The binder, a nanobody, covered a patch of helices and loops on yeast DIB1, a spliceosomal protein of Saccharomyces cerevisiae. The patch included a helix bearing a tryptophan and an aspartate, and a polar loop nearby.

Target sequence: ASVLLPQLRTGWHVDQAIVTETKRLVVIRFGRKNDRQCMIMDELLSSIAERVRNFAVIYLCDIDEVSDFDEMYELTDPMTVMFFYHNKHMMCDFGTGNNNKLNFIVDDKQEMIDILETIFRGARKNKGLVVSPYDYNHKRVS

Starting nanobody: EVQLLESGGGEVQPGGSLRLSCAASGFTFSDYYMSWYRQAPGKQREWVSVIYPSGRTEYAESVKGRFTISRDNAKNTLYLQMSSLRAEDTAVYYCTSLSSILFGGGYLDHYWGQGTLVTVKP

Backbone model:
């Protein structure tokens, strides 16, 4: 079942969400709630939030309301998902050439769950770069 | 190493005022967010206020207009001026410090003081 995802409304609240979660992967979607890509991803993330709650917590952040990270995180895409664990920004290789963020649509619930679980397990092993279970480069070409 | 030492707590009548202080050492004070949390008996800790390195301030809705956070970077000291105190403000107040997150695999640091008790007697 889908749930309402909590929203982080200031830069300090974003950093607090990251620093206070000691056990789970922190997942933050940066973007605008009215953006089509954000709406699609928010629906997907809402639908899996209960299933992943043992190892991930998911937040929304509106980049117009919270501009603190726009330059630092290079938030130039309509939709960006970033991952954090134990006060560290987690990088993941999706095959897109951008390891710092997920900035494309994932349209399969199980694929997204697998991505989150893989990043969580890699983070627990103190890996600096996690390899996605799926390659997304050729999906964009088609 | 890192130390955050709160002071200024005590008993006060409803409507009264107190000023809390937090002496900081062991980090570059001016580069950190500084904030106050509080914890009433039997409740979870709750955020009260933050002051950014830039001087920007933000407050929990329950304290807006009554509390003022400030910092003195020359003295490495954080303050919380509390006025119009109510019974529900009774809590242990904690000083915290937080560095900004670093992109590209960076880390965030978060430190806590031991707390100072504020009691608002009916």
């Amino acid at each position: 079942a889908s749930v309402l995802l909590p929203q982080l409304r200031t830069g300090w609240h974003v950093d607090q969400a990251i620093v206070t979660e000691t056990k789970r992967l922190v997942v933050i979607r940066f973007g605008r709630k009215n953006d089509r890509q954000c709406m699609i991803m928010d629906e997907l993330l809402s639908s899996i939030a209960e299933r992943v709650r043992n190892f991930a917590v998911i937040y929304l952040c509106d980049i117009d309301e919270v501009s603190d990270f726009d330059e630092m995180y290079e938030l130039t895409d309509p939709m960006t998902v970033m991952f954090f664990y134990h006060n560290k920004h987690m990088m993941c290789d999706f095959g897109t050439g951008n390891n710092n963020k997920l900035n494309f649509i994932v349209d399969d619930k199980q694929e997204m769950i697998d991505i989150l679980e893989t990043i969580f397990r890699g983070a627990r092993k103190n890996k600096g770069l996690v390899v996605s279970p799926y390659d997304y480069n050729h999906k964009r070409v088609s | 190493e890192v130390q955050l030492l709160e002071s200024g707590g005590g008993e006060v009548q409803p409507g009264g005022s107190l000023r809390l202080s937090c002496a900081a050492s062991g980090f570059t004070f001016s580069d950190y967010y500084m904030s106050w949390y509080r914890q009433a008996p039997g409740k979870q800790r709750e955020w009260v206020s933050v002051i950014y390195p830039s001087g920007r301030t933000e407050y929990a809705e329950s304290v807006k207009g009554r509390f003022t956070i400030s910092r003195d970077n020359a003295k490495n000291t954080l303050y919380l001026q509390m006025s119009s105190l109510r019974a529900e403000d009774t809590a242990v107040y904690y000083c915290t410090s937080l560095s900004s997150i670093l992109f590209g695999g960076g880390y965030l640091d978060h430190y806590w003081g031991q707390g100072t008790l504020v009691t608002v007697k009916p």

Computation, not measurement, supplied all structures and decided whether each mutation helped binding, harmed it or left it unchanged. Residues are numbered sequentially along each chain, without an antibody scheme. Every mutant was made from the template, the best nanobody up to that point.

## Mutant 1

The binder received isoleucine in place of Tyr33 (CDR1) and glutamine in place of Gly105 (CDR3). Tyr33 had rested against target Trp12 and hydrogen-bonded to target Asp15, while Gly105 grazed target Lys88 and His89. Predicted binding was far weaker, with no reliable placement of the nanobody. Isoleucine lacks tyrosine's ring and hydroxyl, a plausible cause, though neither mutation was tested alone.

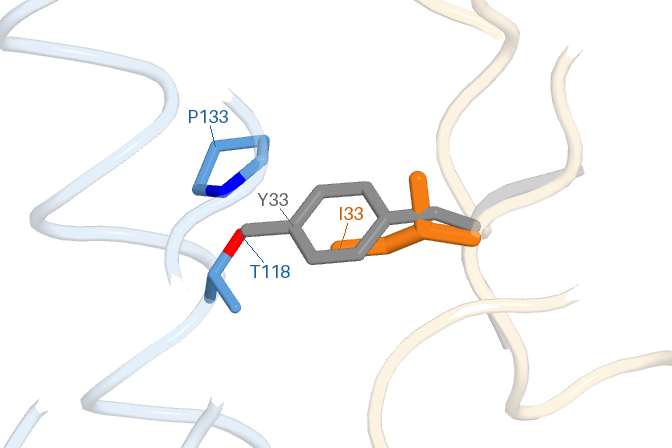
Isoleucine in place of Tyr33, overlaid near target Thr118 and Pro133, with the old side chain gray, the new orange and target residues blue. In every panel, a dashed line is a polar contact in that particular model; the text goes by what most predictions agree on, which may be fewer bonds.

## Mutant 2

CDR3 took tyrosine in place of both Phe103 and Gly106. Phe103 had contacted target Tyr73, Met82, His89 and Asn100, and Gly106 shared a backbone hydrogen bond with that histidine. The mutant ranked far lower, and its binding mode was uncertain. Either added bulk may have crowded the loop.

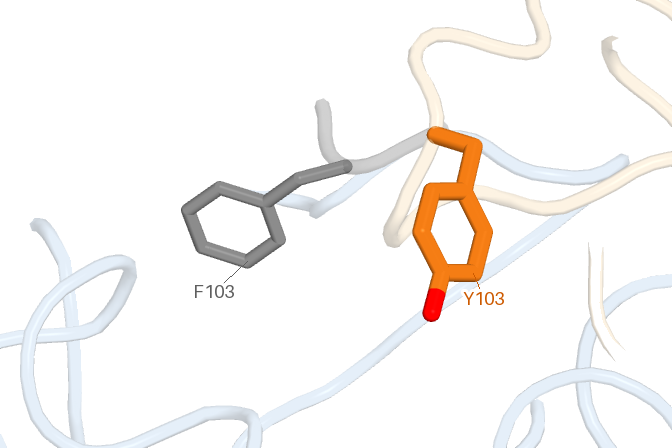
Tyrosine in place of Phe103, overlaid, with no target residue near enough to draw.

## Mutant 3

Isoleucine in place of Tyr33 was paired with histidine in place of Tyr52 (CDR2). Both tyrosines had lain against target Trp12, with Tyr52 bonding to its backbone and Tyr33 to target Asp15. The pair was expected to reduce affinity sharply. No dependable complex emerged, perhaps because the tryptophan lost two supports at once.

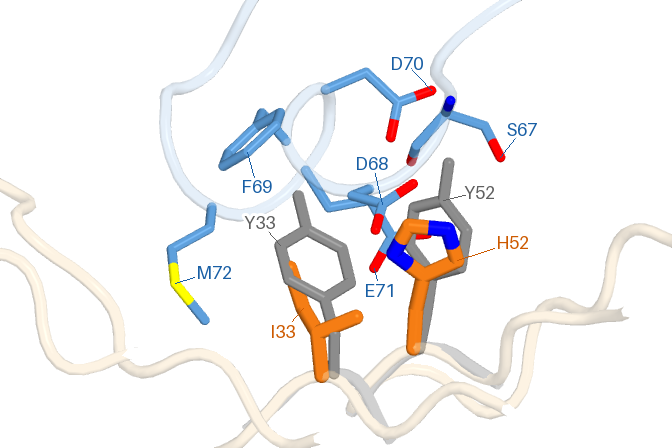
Histidine in place of Tyr52 and isoleucine in place of Tyr33, overlaid near target Ser67 through Met72.

## Mutant 4

This mutant carried valine in place of Tyr52, a partner of target Trp12, and leucine in place of Phe103, which sat by target Tyr73 and Met82. It was far inferior by the score and could not be placed with confidence. Hydrophobicity alone apparently did not substitute for at least one of the rings.

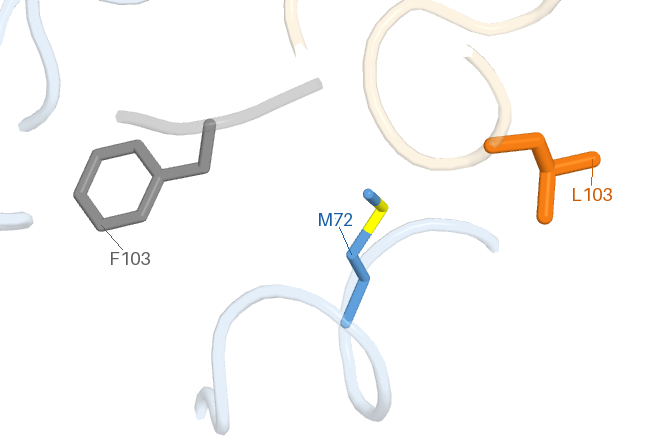
Leucine in place of Phe103, overlaid near target Met72.

## Mutant 5

Methionine went in place of Gly104, whose backbone bonded to target His89, and glutamate in place of Tyr107, which leaned on target Lys88. This CDR3 pair ranked far worse, leaving no trustworthy contacts. Any attraction between glutamate and the lysine seemingly failed to compensate.

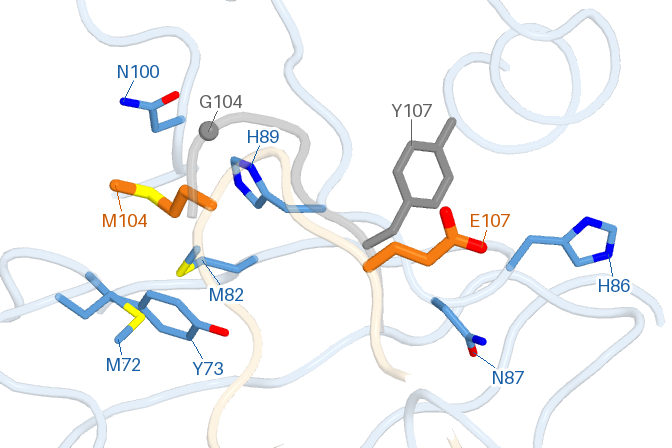
Methionine in place of Gly104 and glutamate in place of Tyr107, with target residues including Tyr73, Asn87 and His89.

## Mutant 6

Leucine in place of Phe103 came with serine in place of Gly104. Both original residues had engaged target His89, by packing and by a backbone bond respectively. Predicted binding fell steeply, and the docking was unresolved. Losing the ring or changing the turn could have been responsible.

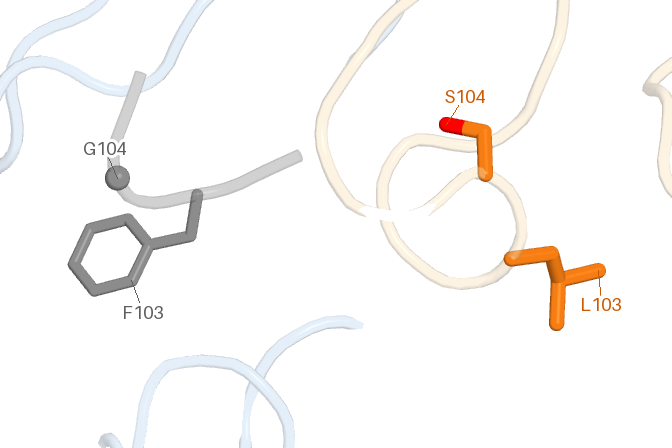
Leucine in place of Phe103 and serine in place of Gly104, overlaid, with no target residue in drawing range.

## Mutant 7

The mutations were histidine in place of Tyr52 and arginine in place of Tyr107, rings that had met target Trp12 and Lys88 respectively. The mutant ranked far lower, without a credible bound structure. Histidine may have been too short for the tyrosine's hydrogen bond, but the two effects were not separated.

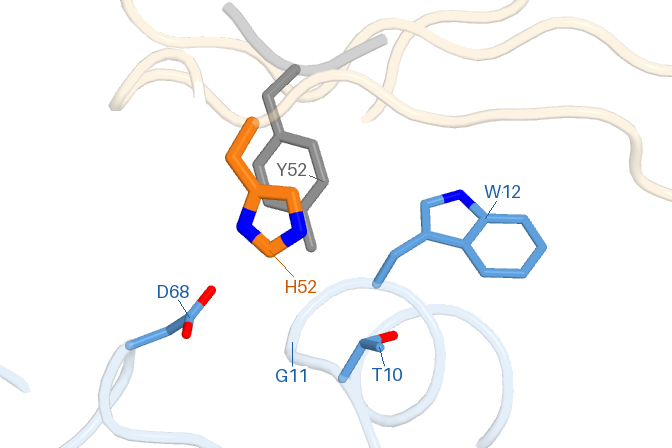
Histidine in place of Tyr52, with target Thr10, Gly11, Trp12 and Asp68.

## Mutant 8

Methionine in place of Ser35 (CDR1) accompanied glutamate in place of Gly106. The serine had adjoined target Trp12, and the glycine bonded to the backbone of target His89. Expected affinity dropped greatly, and no settled arrangement was found. One or both sites probably had room only for a small residue.

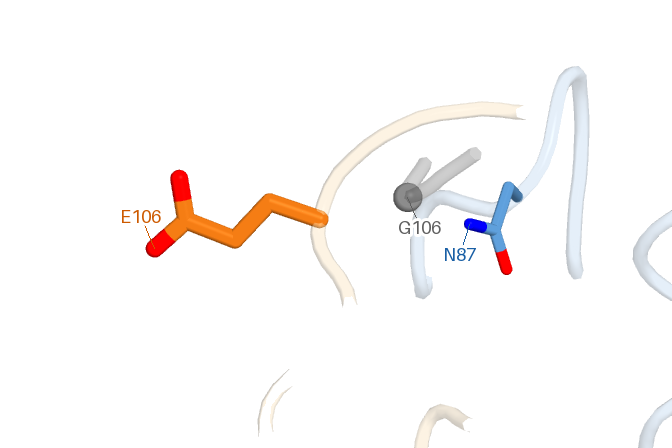
Glutamate in place of Gly106, overlaid near target Asn87.

## Mutant 9

The sole mutation was methionine in place of Tyr52, which had both touched target Trp12 and hydrogen-bonded to its backbone. Predicted binding was much weaker, and the modelled complex was unreliable. This isolated position 52, where a rigid ring with a far-reaching hydroxyl seemed necessary, consistent with the histidine and valine mutants.

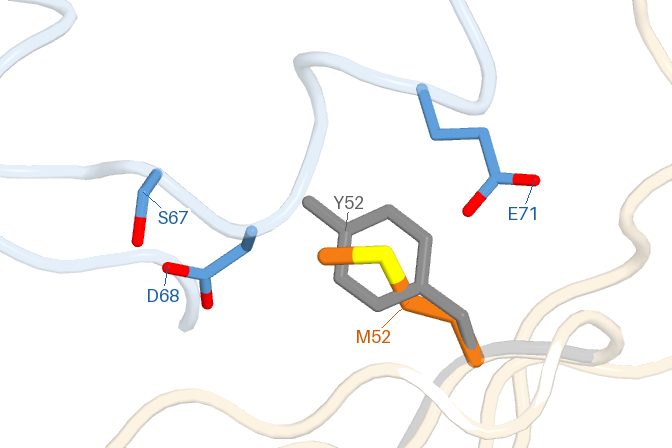
Methionine in place of Tyr52, overlaid near target Ser67, Asp68 and Glu71.

## Mutant 10

Serine was put in place of both Gly104 and Gly105. The first had made a backbone bond to target His89, and the second only brushed target Lys88 and His89. The mutant ranked higher and became the template. Neither serine held a lasting target contact. Binder Leu102 gained contact with target Tyr73, while binder Trp47 left target His13 and binder Leu108 lost a bond to target Asn87. Serine is less flexible than glycine and may have favored a useful loop shape.

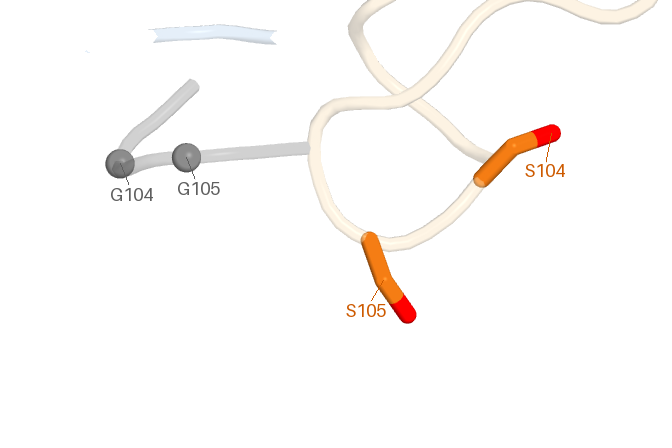
Serine in place of Gly104 and Gly105, overlaid, with no target residue close enough to show.

## Mutant 11

Threonine in place of Gly106 was combined with tyrosine in place of Leu108 (CDR3). Their backbones had bonded to target His89 and Asn87 respectively, and the leucine nestled among target Asp15, Ile18 and Val19. The result was far inferior by the score, with no convincing docking. Branching at 106 or a larger side chain at 108 may have disrupted the fit.

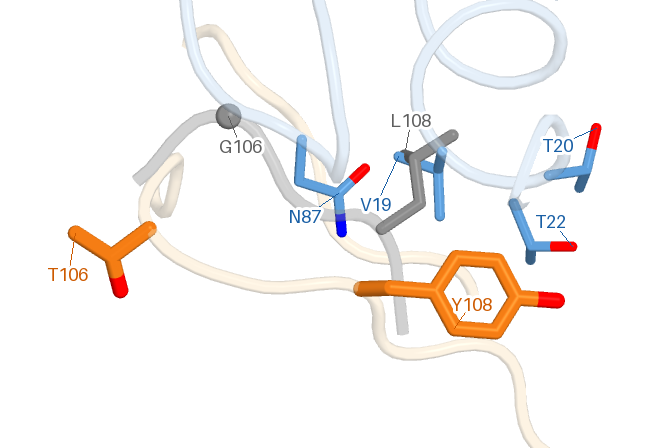
Tyrosine in place of Leu108 and threonine in place of Gly106, overlaid near target Val19, Thr20, Thr22 and Asn87.

## Mutant 12

Histidine in place of Tyr52 and arginine in place of Tyr107 were tried on the serine-bearing template. Tyr52 had engaged target Trp12, and Tyr107 target Asn87 and Lys88. The mutant ranked worse. His52 merely skimmed the tryptophan, without the hydrogen bond, and Arg107 hardly reached the asparagine. CDR3 contacts also shifted, with Leu102 leaving target Tyr73 and Gly106 losing target His89. These losses probably outweighed gains such as binder Ile101 meeting target Met72.

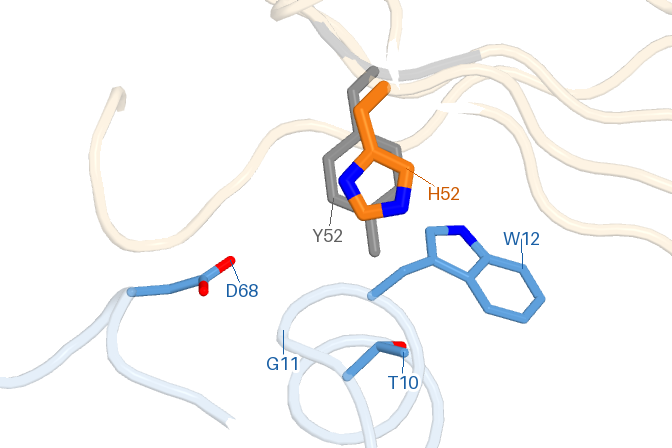
Histidine in place of Tyr52, beside target Thr10, Gly11, Trp12 and Asp68.

## Mutant 13

This mutant had lysine in place of Glu58 (CDR2), which lightly touched target Thr10, and tyrosine in place of Leu98 (CDR3), which fitted against target Trp12, Asp15 and Val19. It was expected to reduce affinity severely, and its position on the target was doubtful. Tyrosine may have crowded the helix, although the charge reversal could also have mattered.

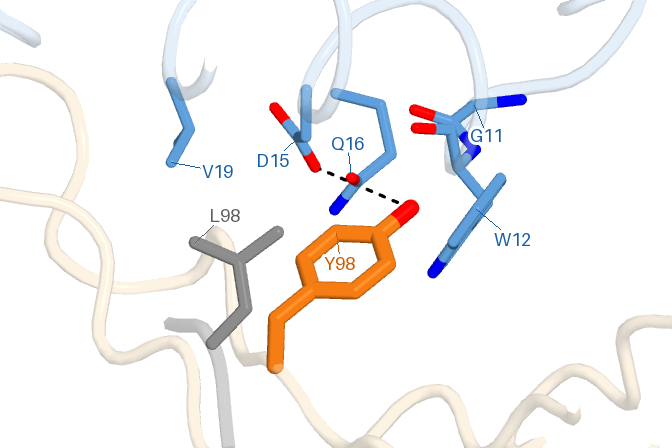
Tyrosine in place of Leu98, with target Gly11, Trp12, Asp15, Gln16 and Val19.

## Mutant 14

Asparagine in place of Met34 (CDR1) joined arginine in place of Tyr107. Met34 had no consistent target contact, whereas Tyr107 lay against target Asn87 and Lys88. Predicted binding was stronger, and both mutations entered the template. Arg107 bonded through its backbone to target Asn87. Binder Tyr52, Ser99 and Ile101 gained contacts with target Gly11, Val19 and Ile18 respectively, though others went, including the bond from binder Ser100 to target Asp15. The nanobody may have settled better against the helix, but neither mutation could be credited alone.

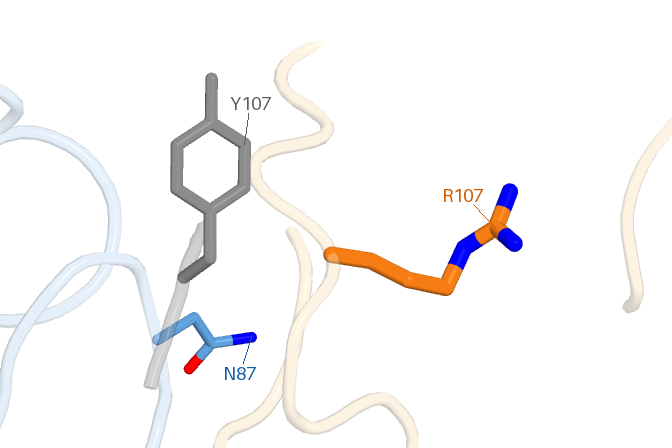
Arginine in place of Tyr107, overlaid near target Asn87.

## Mutant 15

Proline was introduced in place of Ser105, which had hydrogen-bonded to the backbone of target Asn87. The mutation was expected to enhance affinity and was carried forward. Pro105 only grazed that asparagine, so contacts did not explain the gain. Its ring may have stiffened the turn in a suitable shape.

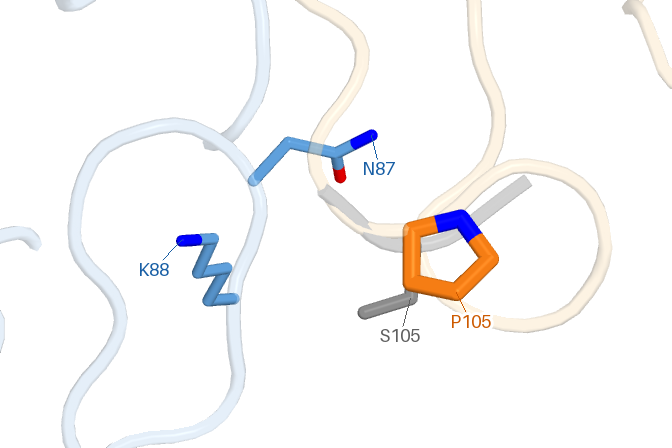
Proline in place of Ser105, with target Asn87 and Lys88.

## Mutant 16

Leucine in place of Val50 (CDR2) was tested with asparagine in place of Arg107. The valine had bordered target Trp12, and the arginine's backbone bonded to target Asn87. The mutant ranked far lower and gave no well-defined complex. Leucine may have intruded on the tryptophan's space, or asparagine may have altered the loop.

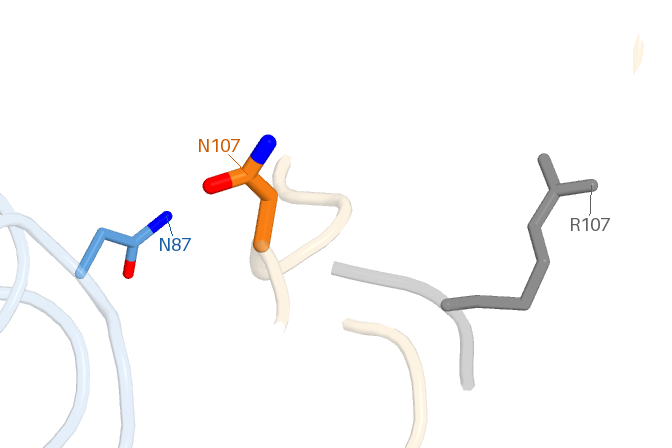
Asparagine in place of Arg107, overlaid near target Asn87.

## The resulting design

Mutant 15 was the best overall, ranking far above the start. It carried asparagine in place of Met34, serine in place of Gly104, proline in place of Gly105 and arginine in place of Tyr107.

Final sequence: EVQLLESGGGEVQPGGSLRLSCAASGFTFSDYYNSWYRQAPGKQREWVSVIYPSGRTEYAESVKGRFTISRDNAKNTLYLQMSSLRAEDTAVYYCTSLSSILFSPGRLDHYWGQGTLVTVKP

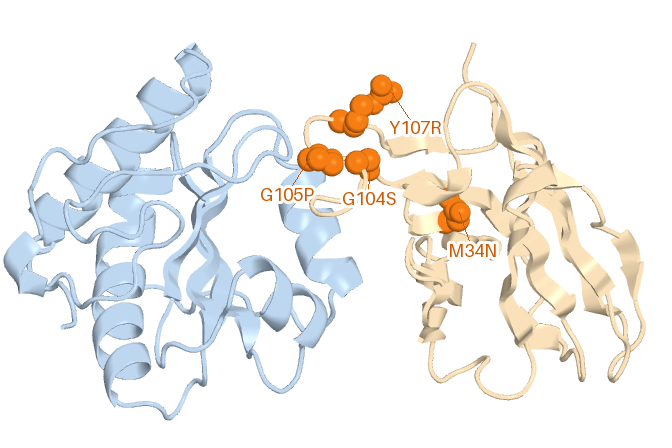
The whole final complex, with the target pale blue, the binder pale orange and side chains that differ from the start as orange spheres.

## What the predictions favored

The predictions favored enclosing target Trp12 with binder aromatics Tyr33, Tyr37, Trp47 and Tyr52, small Ser35, and aliphatic Val50 and Leu98. The tyrosines also hydrogen-bonded to target Asp15, Gln16 and the helix backbone, and binder Arg56 formed a salt bridge with target Asp68. Of these positions, only 52 was tested alone.

In CDR3, hydrophobic Ile101 and Leu102 covered the area around target Phe69, and Leu108 met target Val19 and His86. The backbones of binder residues 104, 106 and 107 bonded to target Asn87. The preferred turn had serine at 104, proline at 105 and glycine retained at 106.

The clearest thing to avoid was replacing Tyr52. Paired mutations argued, less conclusively, against enlarging binder residues 35, 50, 98, 106 or 108, and against replacing Tyr33 or, in the starting loop, Phe103.